# An antibody Fv against a DUF86 domain-containing protein

The binder covered a patch of helix and loop on a DUF86 domain-containing protein from Bryobacterales, where a middle stretch of the chain lay beside the C-terminal end. This surface offered nonpolar proline, valine and leucine side chains, positively charged arginines and exposed backbone groups. All structures and binding outcomes described here were computed predictions, not measurements.

Target sequence: MKSQRAYVEHVIECIRRIQEDSASGRDAVFASRTLRDAIVRNLQVLCESTQRIAEPHKQRHPELDWSLIAGMRNVLVHDYFEVDFETVWLVVTRDLPALEKAMRAILAVLDQPR

Starting Fv: VH: QVQLQESGPGLVKPSETLSLTCTVSGFSVGKAFWHWVRQAPGKGLEWLGVISNDPHTYYNTPFTSRLTISVDTSKNQFSLKLSSVTAADTAVYYCAREGGRYFDHWGQGTLVTVSS VL: EIVLTQSPDFQSVTPKEKVTITCRASQSIMRVNHWYQQKPDQSPKLLIKHASTLESGIPSRFSGSGSGTDFTLTINSLEAEDAATYYCQQDLYESATFGQGTKLEIK

Predicted complex (target, then binder):
Amino acid sequence: MKSQRAYVEHVIECIRRIQEDSASGRDAVFASRTLRDAIVRNLQVLCESTQRIAEPHKQRHPELDWSLIAGMRNVLVHDYFEVDFETVWLVVTRDLPALEKAMRAILAVLDQPR
Amino acid sequence: QVQLQESGPGLVKPSETLSLTCTVSGFSVGKAFWHWVRQAPGKGLEWLGVISNDPHTYYNTPFTSRLTISVDTSKNQFSLKLSSVTAADTAVYYCAREGGRYFDHWGQGTLVTVSS
Amino acid sequence: EIVLTQSPDFQSVTPKEKVTITCRASQSIMRVNHWYQQKPDQSPKLLIKHASTLESGIPSRFSGSGSGTDFTLTINSLEAEDAATYYCQQDLYESATFGQGTKLEIK
Repeated sequence: MKSQRAYVEHVIECIRRIQEDSASGRDAVFASRTLRDAIVRNLQVLCESTQRIAEPHKQRHPELDWSLIAGMRNVLVHDYFEVDFETVWLVVTRDLPALEKAMRAILAVLDQPR
Repeated sequence: QVQLQESGPGLVKPSETLSLTCTVSGFSVGKAFWHWVRQAPGKGLEWLGVISNDPHTYYNTPFTSRLTISVDTSKNQFSLKLSSVTAADTAVYYCAREGGRYFDHWGQGTLVTVSS
Repeated sequence: EIVLTQSPDFQSVTPKEKVTITCRASQSIMRVNHWYQQKPDQSPKLLIKHASTLESGIPSRFSGSGSGTDFTLTINSLEAEDAATYYCQQDLYESATFGQGTKLEIK
């Protein structure tokens, strides 16, 4: 079983990879199946990792819709071939910054002395 | 439902250590963040510190050298130790449960007087 | 450290009036602002969480608003039982802080 810190760091890393893959801009990403597949894969892993974060940490971040994040994981895992990438692009550009901020705040808690 | 109850000596001599325990019922101490807050007579609320579910501790800056918060999961309790007390530490001490950065359950409070 | 400054420190009010209490943070706390009521010889009681969300069991005459640095608690039609001291609180980063309190008395 991985630590709380490991799951939080993994979400941050997934966000970093998605940001790298999306850095070329919308047109380049929509033209590249490789970039789209990478982004979707990292979103799936990201959503799975958020499931492992303890509830008290999540409660401190009500600005995030944790139920929506959990539901997205289920859609992405089973509906990959039917994924609407317009929706994925909105998540990447609109929603991930808030998630990253929350993950870094949780990490700061985990950095405090035991 | 969820209940918190502070316990400990109501009188502590200057320079000694103030020690309090919060007993939690109706909820597991390992599943939330837990806080200590105090209120000197006629004064406002002063946050002292928190212990997380992991656990990790945070202390308000003036107390970092004197304050220890700990948890005992086997007794479903968390505790406060404040060393080297003076009359300025006379206050009602509250324990509290955090919901999501707010304190949704409070103990009834216990007055601790620091006096010779 | 984030300092919360409440206004006013004290207010004497008539039942049925609208009461507004403000809380100003020394830096942005986004919407991580909470309000508590404390009656004499009692523990604080949560009223409003995350700037505007009413805690379960709290009368609808209480409301909260604001974001960033300026927050407001409103009691739309004051009742005698609302005589109390009110505190705002934040816990955005590593430490919580409370405002100095606002005492409401009934005329």

Residues were numbered sequentially along each chain, not by an antibody scheme. In the starting model, heavy-chain Phe33 rested against target Pro56, His57, Arg60 and Val109, while CDR-H2 ran along the target's C-terminal residues. Heavy-chain Glu98 and Arg101 and light-chain Asp91 gathered around target Arg60. Each variant was made from, and compared with, the best design so far, called the baseline.

Variant 1. Heavy-chain p.Glu98Gln + p.Arg101Asp was predicted to be strongly unfavorable for binding. In the baseline's CDR-H3, Glu98 formed a salt bridge with target Arg60, while Arg101 lay against that residue despite their like charges and hydrogen-bonded to its backbone. The variant could not be placed reliably on the target. Glutamine lacked the charge for the bridge and aspartate lacked arginine's reach, so either could have been responsible.

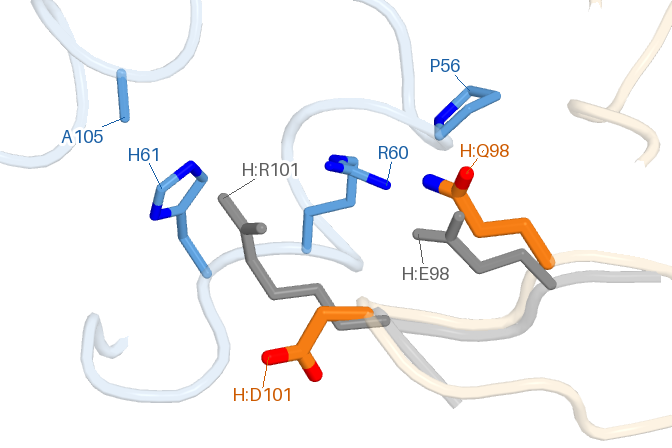
Heavy-chain p.Glu98Gln + p.Arg101Asp overlaid on the baseline pose, with old side chains gray, new ones orange, and target Pro56, Arg60, His61 and Ala105 blue. In every panel, a dashed line is a polar contact in that particular model; the text counts only contacts that most of the models share.

Variant 2. For heavy-chain p.Glu98Leu + light-chain p.Glu94Pro, the predicted outcome was a large loss of affinity. No dependable complex emerged. Leucine could not keep the salt bridge to target Arg60, which suggested a cause. Light-chain Glu94 had made no steady contact, although proline might have distorted its loop, CDR-L3.

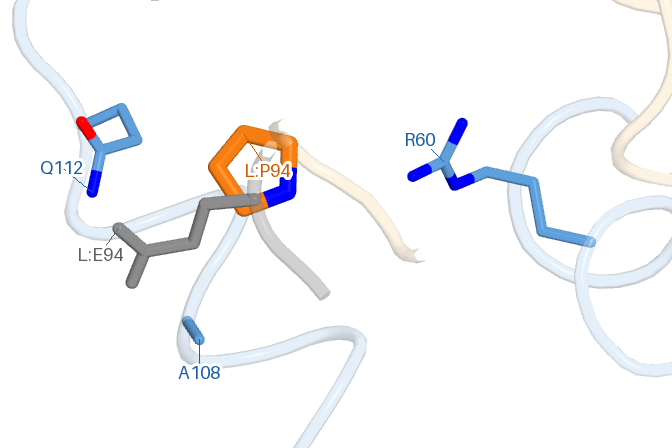
Light-chain p.Glu94Pro overlaid on the baseline pose, with target Arg60, Ala108 and Gln112.

Variant 3. Next to the baseline, heavy-chain p.Asp54Lys + light-chain p.His50Met was predicted to bind far worse. Heavy-chain Asp54 had hydrogen-bonded to target His57 and touched Leu110, and light-chain His50 had leaned on target Pro62. The new arrangement was uncertain. Lysine may have been repelled by nearby target arginines, but its effect was not separated from that of losing the histidine ring.

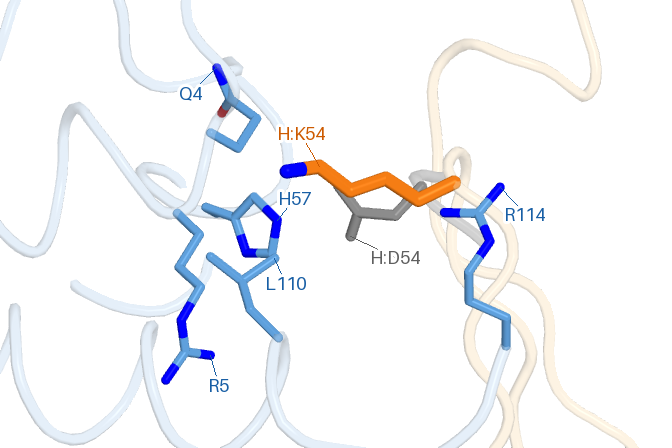
Heavy-chain p.Asp54Lys overlaid on the baseline pose, with target Arg5, His57, Leu110 and Arg114.

Variant 4. The heavy-chain p.Pro55Gly + light-chain p.Tyr93Gly variant was expected to bind much more tightly, and it became the baseline. Heavy-chain Pro55 had grazed target Arg114, and its replacement grazed Pro113 as well. Light-chain position 93 went from no steady contact to brushing target Arg60. Elsewhere, hydrogen bonds disappeared between heavy-chain Asp54 and target His57, and between heavy-chain Tyr58 and the target backbone at Ala108 and Val109. These contacts did not explain the gain. Glycine's backbone freedom may have let either loop settle more comfortably.

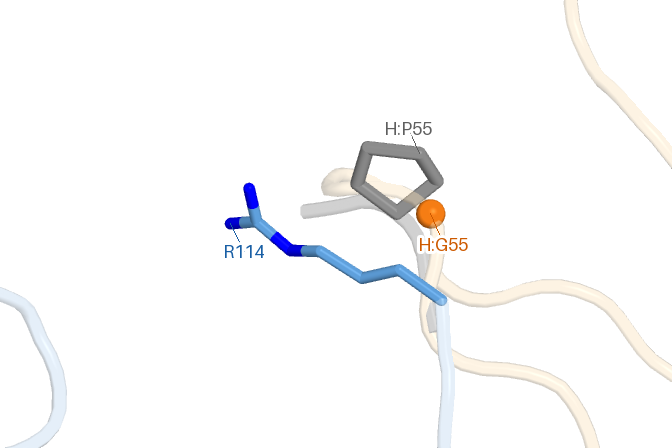
Heavy-chain p.Pro55Gly beside target Arg114.

Variant 5. Heavy-chain p.Phe33Leu + p.Gly100Tyr was computed to be highly unfavorable for binding. Phe33, in CDR-H1, had covered target Pro56, His57, Arg60 and Val109, whereas Gly100, in CDR-H3, had only skimmed target Gln59. With no trustworthy pose, the cause remained open: leucine may have covered less surface than the flat ring, or tyrosine may have crowded the loop.

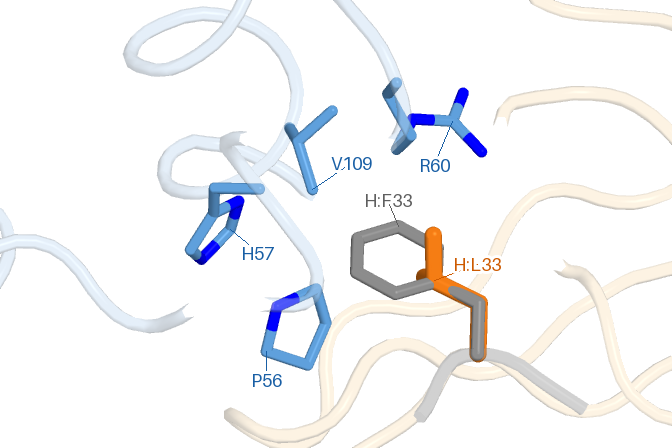
Heavy-chain p.Phe33Leu overlaid on the baseline pose, with target Pro56, His57, Arg60 and Val109.

Variant 6. For heavy-chain p.Gly99Asn + p.Arg101Trp, the prediction was a steep fall in affinity. The glycine had lightly touched target Gln59, and the arginine had held target Arg60 through packing and a hydrogen bond to its backbone. The new contacts could not be established. A rigid indole was plausibly a poor substitute for a flexible hydrogen-bond donor, and asparagine may also have constrained CDR-H3.

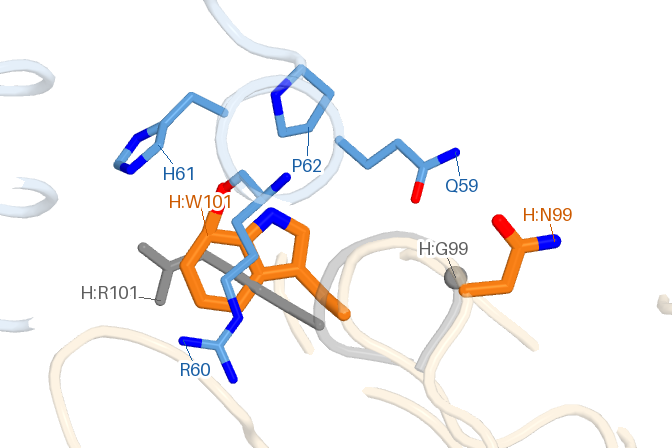
Heavy-chain p.Gly99Asn + p.Arg101Trp with target Gln59, Arg60, His61 and Pro62.

Variant 7. Compared with the baseline, heavy-chain p.Gly30Ser + light-chain p.Thr53Val was predicted to bind about equally well. Neither position, in CDR-H1 and CDR-L2 respectively, made steady contact with the target before or after, which probably explained the tolerance. The mutations were not kept.

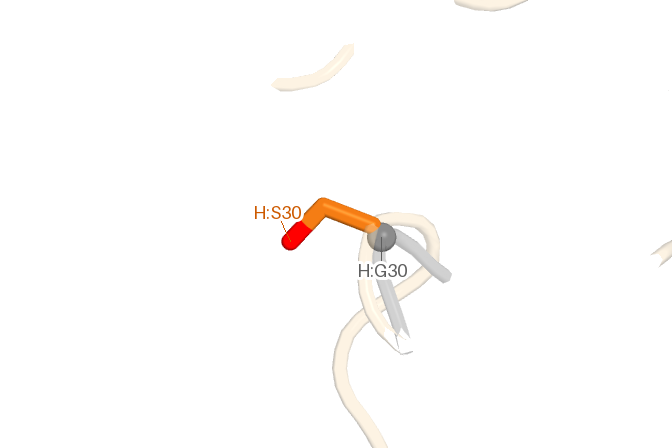
Heavy-chain p.Gly30Ser, with no target residue close enough to draw.

Variant 8. The heavy-chain p.Asn53Gly + p.Gly100Asp variant was expected to bind much less tightly. It had no well-defined position on the target. The first mutation removed a side chain that had rested on target Pro56, and the second added bulk and charge near target Gln59. Lost packing or a strained CDR-H3 could each have contributed.

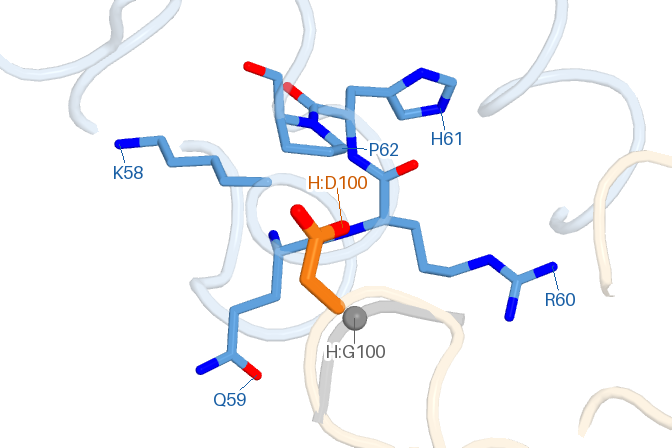
Heavy-chain p.Gly100Asp overlaid on the baseline pose, with target Lys58 through Pro62.

Variant 9. Heavy-chain p.Lys31Ser + p.Gly99Tyr was unfavorable for predicted binding. The lysine had brushed target Pro56, and serine brushed Gln59 too. Tyrosine packed against target Gln59, which glycine had scarcely reached, but heavy-chain His56 lost its packing on target Gln112. Added contact in one loop may thus have cost fit in another.

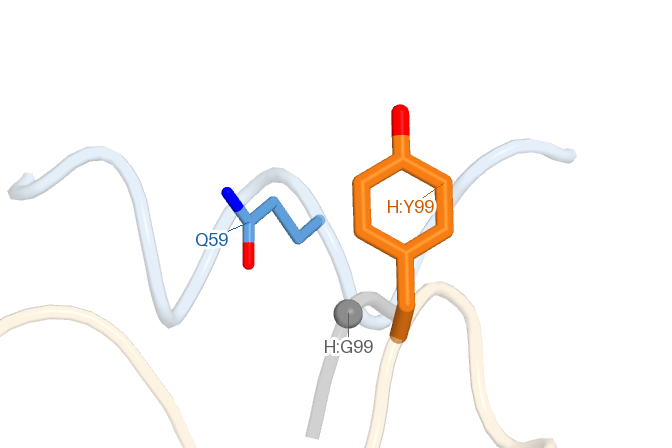
Heavy-chain p.Gly99Tyr beside target Gln59.

Variant 10. For heavy-chain p.Phe33Asn + p.Arg101Tyr, the computed outcome was a large loss of affinity. Both original residues had pressed against target Arg60, and no reliable complex was obtained without them. Small, polar asparagine probably could not replace the phenyl ring against target Pro56 and Val109, while tyrosine may have failed to reproduce the arginine's contacts.

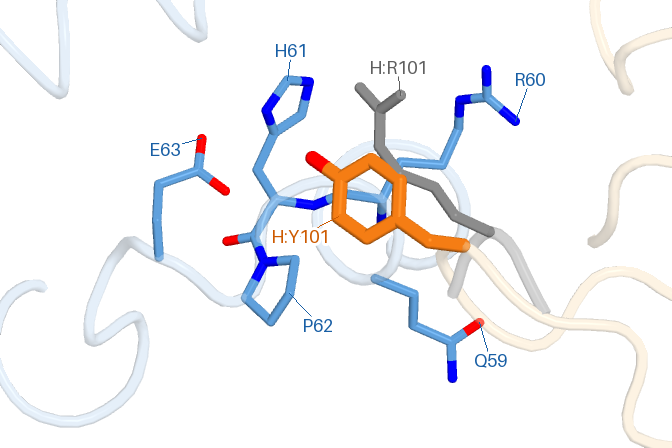
Heavy-chain p.Arg101Tyr overlaid on the baseline pose, with target Gln59 through Glu63.

Variant 11. Against the baseline, heavy-chain p.Thr57Ile + p.Arg101Tyr was modelled as binding far worse. The threonine had hydrogen-bonded to the backbone of target Pro113 through both its own backbone and its hydroxyl, a group that isoleucine lacked. The variant's pose was unresolved. Replacing the arginine beside target Arg60 had again accompanied a large loss, though never as a lone mutation.

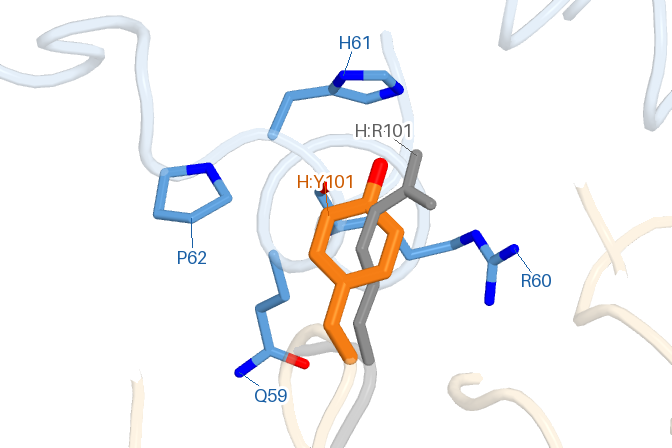
Heavy-chain p.Arg101Tyr overlaid on the baseline pose, with target Gln59 through Pro62.

Variant 12. The heavy-chain p.Asp54Trp + p.His56Trp variant was predicted to bind far less tightly. The aspartate's backbone had hydrogen-bonded to target Arg114. The histidine had nestled among target Leu110, Gln112 and Arg114, bonding to the backbones of Leu110 and Gln112. No convincing pose remained, perhaps because two indoles were too bulky for this closely fitted part of CDR-H2.

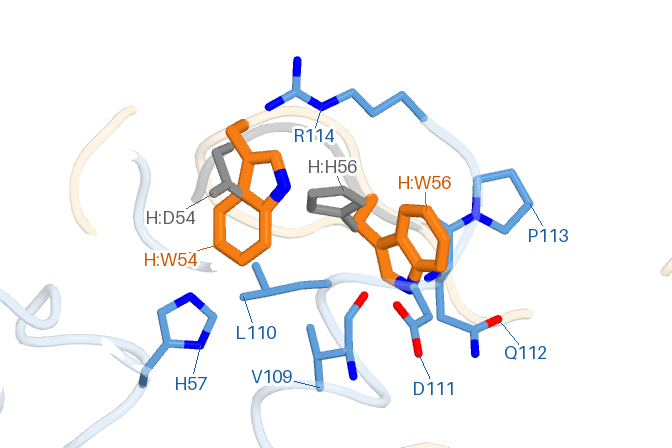
Heavy-chain p.Asp54Trp + p.His56Trp overlaid on the baseline pose, with target His57 and Val109 through Arg114.

Variant 13. Heavy-chain p.Gly99Glu + light-chain p.Glu94Ser was strongly unfavorable for modelled binding. The glycine had made only glancing contact with target Gln59, as had the light-chain glutamate with target Ala108 and Gln112. The variant could not be positioned with confidence, and such faint contacts did not account for so large a loss.

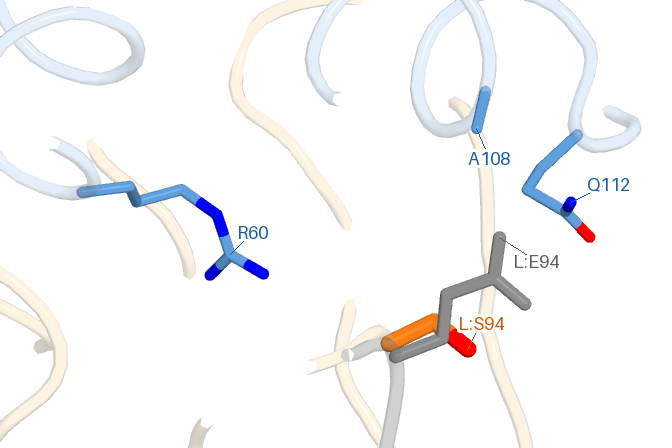
Light-chain p.Glu94Ser overlaid on the baseline pose, with target Arg60, Ala108 and Gln112.

Variant 14. For heavy-chain p.Gly55Ser + p.Gly99Gln, the predicted outcome was a loss of affinity. Serine kept the faint contacts with target Pro113 and Arg114, and glutamine the one with target Gln59. Heavy-chain Asn53 and Asp54 gained hydrogen bonds to target His57, but heavy-chain Glu98 stopped packing against target Arg60. The new bonds apparently did not make up for that packing or for the glycines' flexibility.

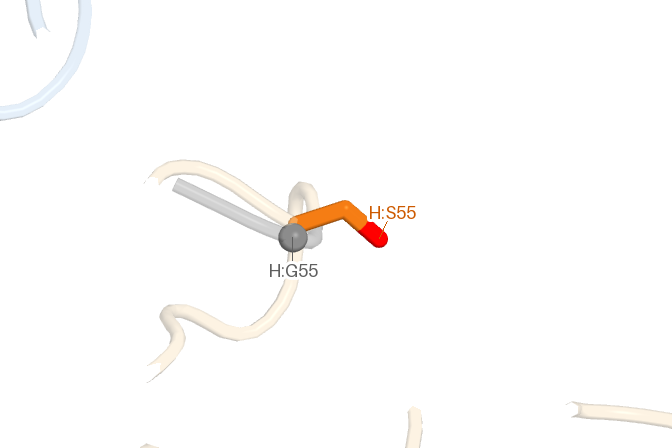
Heavy-chain p.Gly55Ser, with no target residue near enough to show.

Variant 15. Next to the baseline, heavy-chain p.Phe33Tyr + p.Tyr58Asn was predicted to bind about as well, and it was not carried forward. Heavy-chain Tyr33 preserved the phenylalanine's packing and added a hydrogen bond to target His57, while the heavy-chain Gly99 backbone gained one to target Gln59. Heavy-chain Asn58 hardly reached target Gln112, where tyrosine had packed. Gains and losses may have cancelled, or both may have been small.

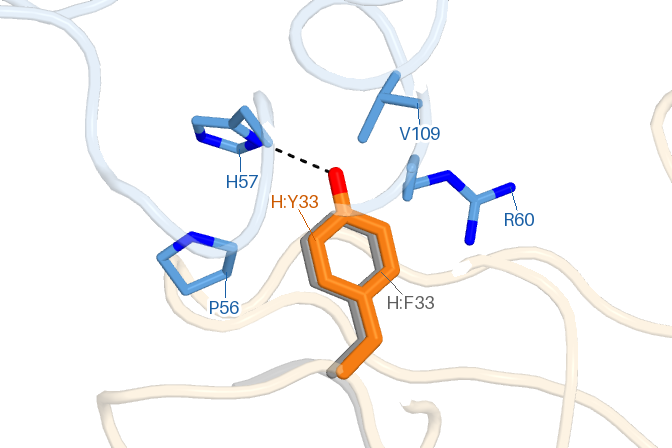
Heavy-chain p.Phe33Tyr with target Pro56, His57, Arg60 and Val109.

Variant 16. The light-chain p.Asn33Leu + p.Asp91Tyr variant was expected to bind more tightly, and it became the baseline. Light-chain Asp91 had formed a salt bridge with target Arg60 in the starting design but only grazed it in the variant 4 baseline. Tyrosine hydrogen-bonded to that arginine, plausibly through its longer reach. Light-chain position 33 made no steady target contact in either form, although an indirect contribution from leucine could not be excluded.

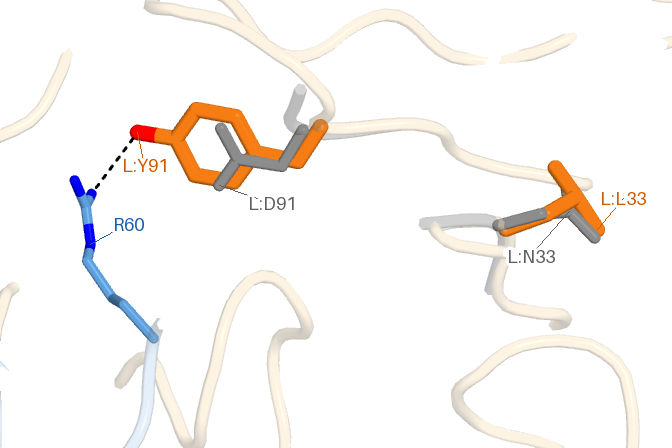
Light-chain p.Asn33Leu + p.Asp91Tyr with target Arg60.

Variant 16 was the best design overall, with a confidently modelled interface and far better predicted binding than the start. It carried heavy-chain p.Pro55Gly and light-chain p.Asn33Leu + p.Asp91Tyr + p.Tyr93Gly.

Final Fv: VH: QVQLQESGPGLVKPSETLSLTCTVSGFSVGKAFWHWVRQAPGKGLEWLGVISNDGHTYYNTPFTSRLTISVDTSKNQFSLKLSSVTAADTAVYYCAREGGRYFDHWGQGTLVTVSS VL: EIVLTQSPDFQSVTPKEKVTITCRASQSIMRVLHWYQQKPDQSPKLLIKHASTLESGIPSRFSGSGSGTDFTLTINSLEAEDAATYYCQQYLGESATFGQGTKLEIK

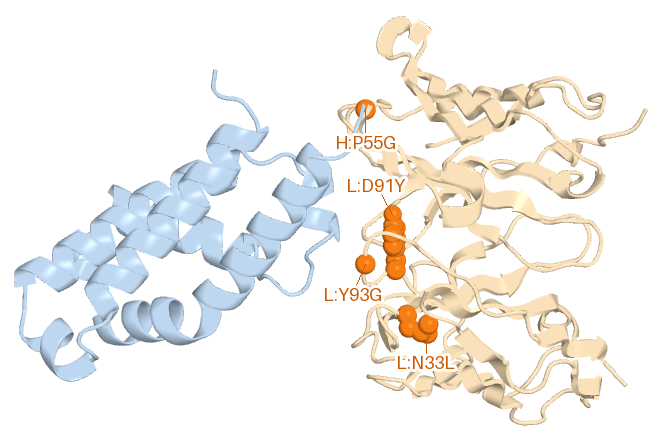
The final complex, with the target pale blue, the binder pale orange and the side chains that differed from the start as orange spheres.

Because mutations always came in pairs, preferences at single positions remained inferences. The predictions favored a binder that surrounded target Arg60, with an acidic side chain at heavy-chain 98, arginine at heavy-chain 101 and a hydrogen-bonding tyrosine at light-chain 91, accompanied by light-chain Leu33. At heavy-chain 33 they favored an aromatic ring, phenylalanine or tyrosine, spanning target Pro56, His57, Arg60 and Val109. Along the target's C-terminal backbone, they favored the modestly sized hydrogen-bonding side chains of heavy-chain His56 and Thr57. Glycine was preferred at heavy-chain 55, 99 and 100 and light-chain 93, despite making little contact. The changes to avoid were neutralizing heavy-chain Glu98, replacing heavy-chain Arg101, removing the ring at heavy-chain 33, enlarging the CDR-H3 glycines, and putting lysine or tryptophan into the contacting stretch of CDR-H2.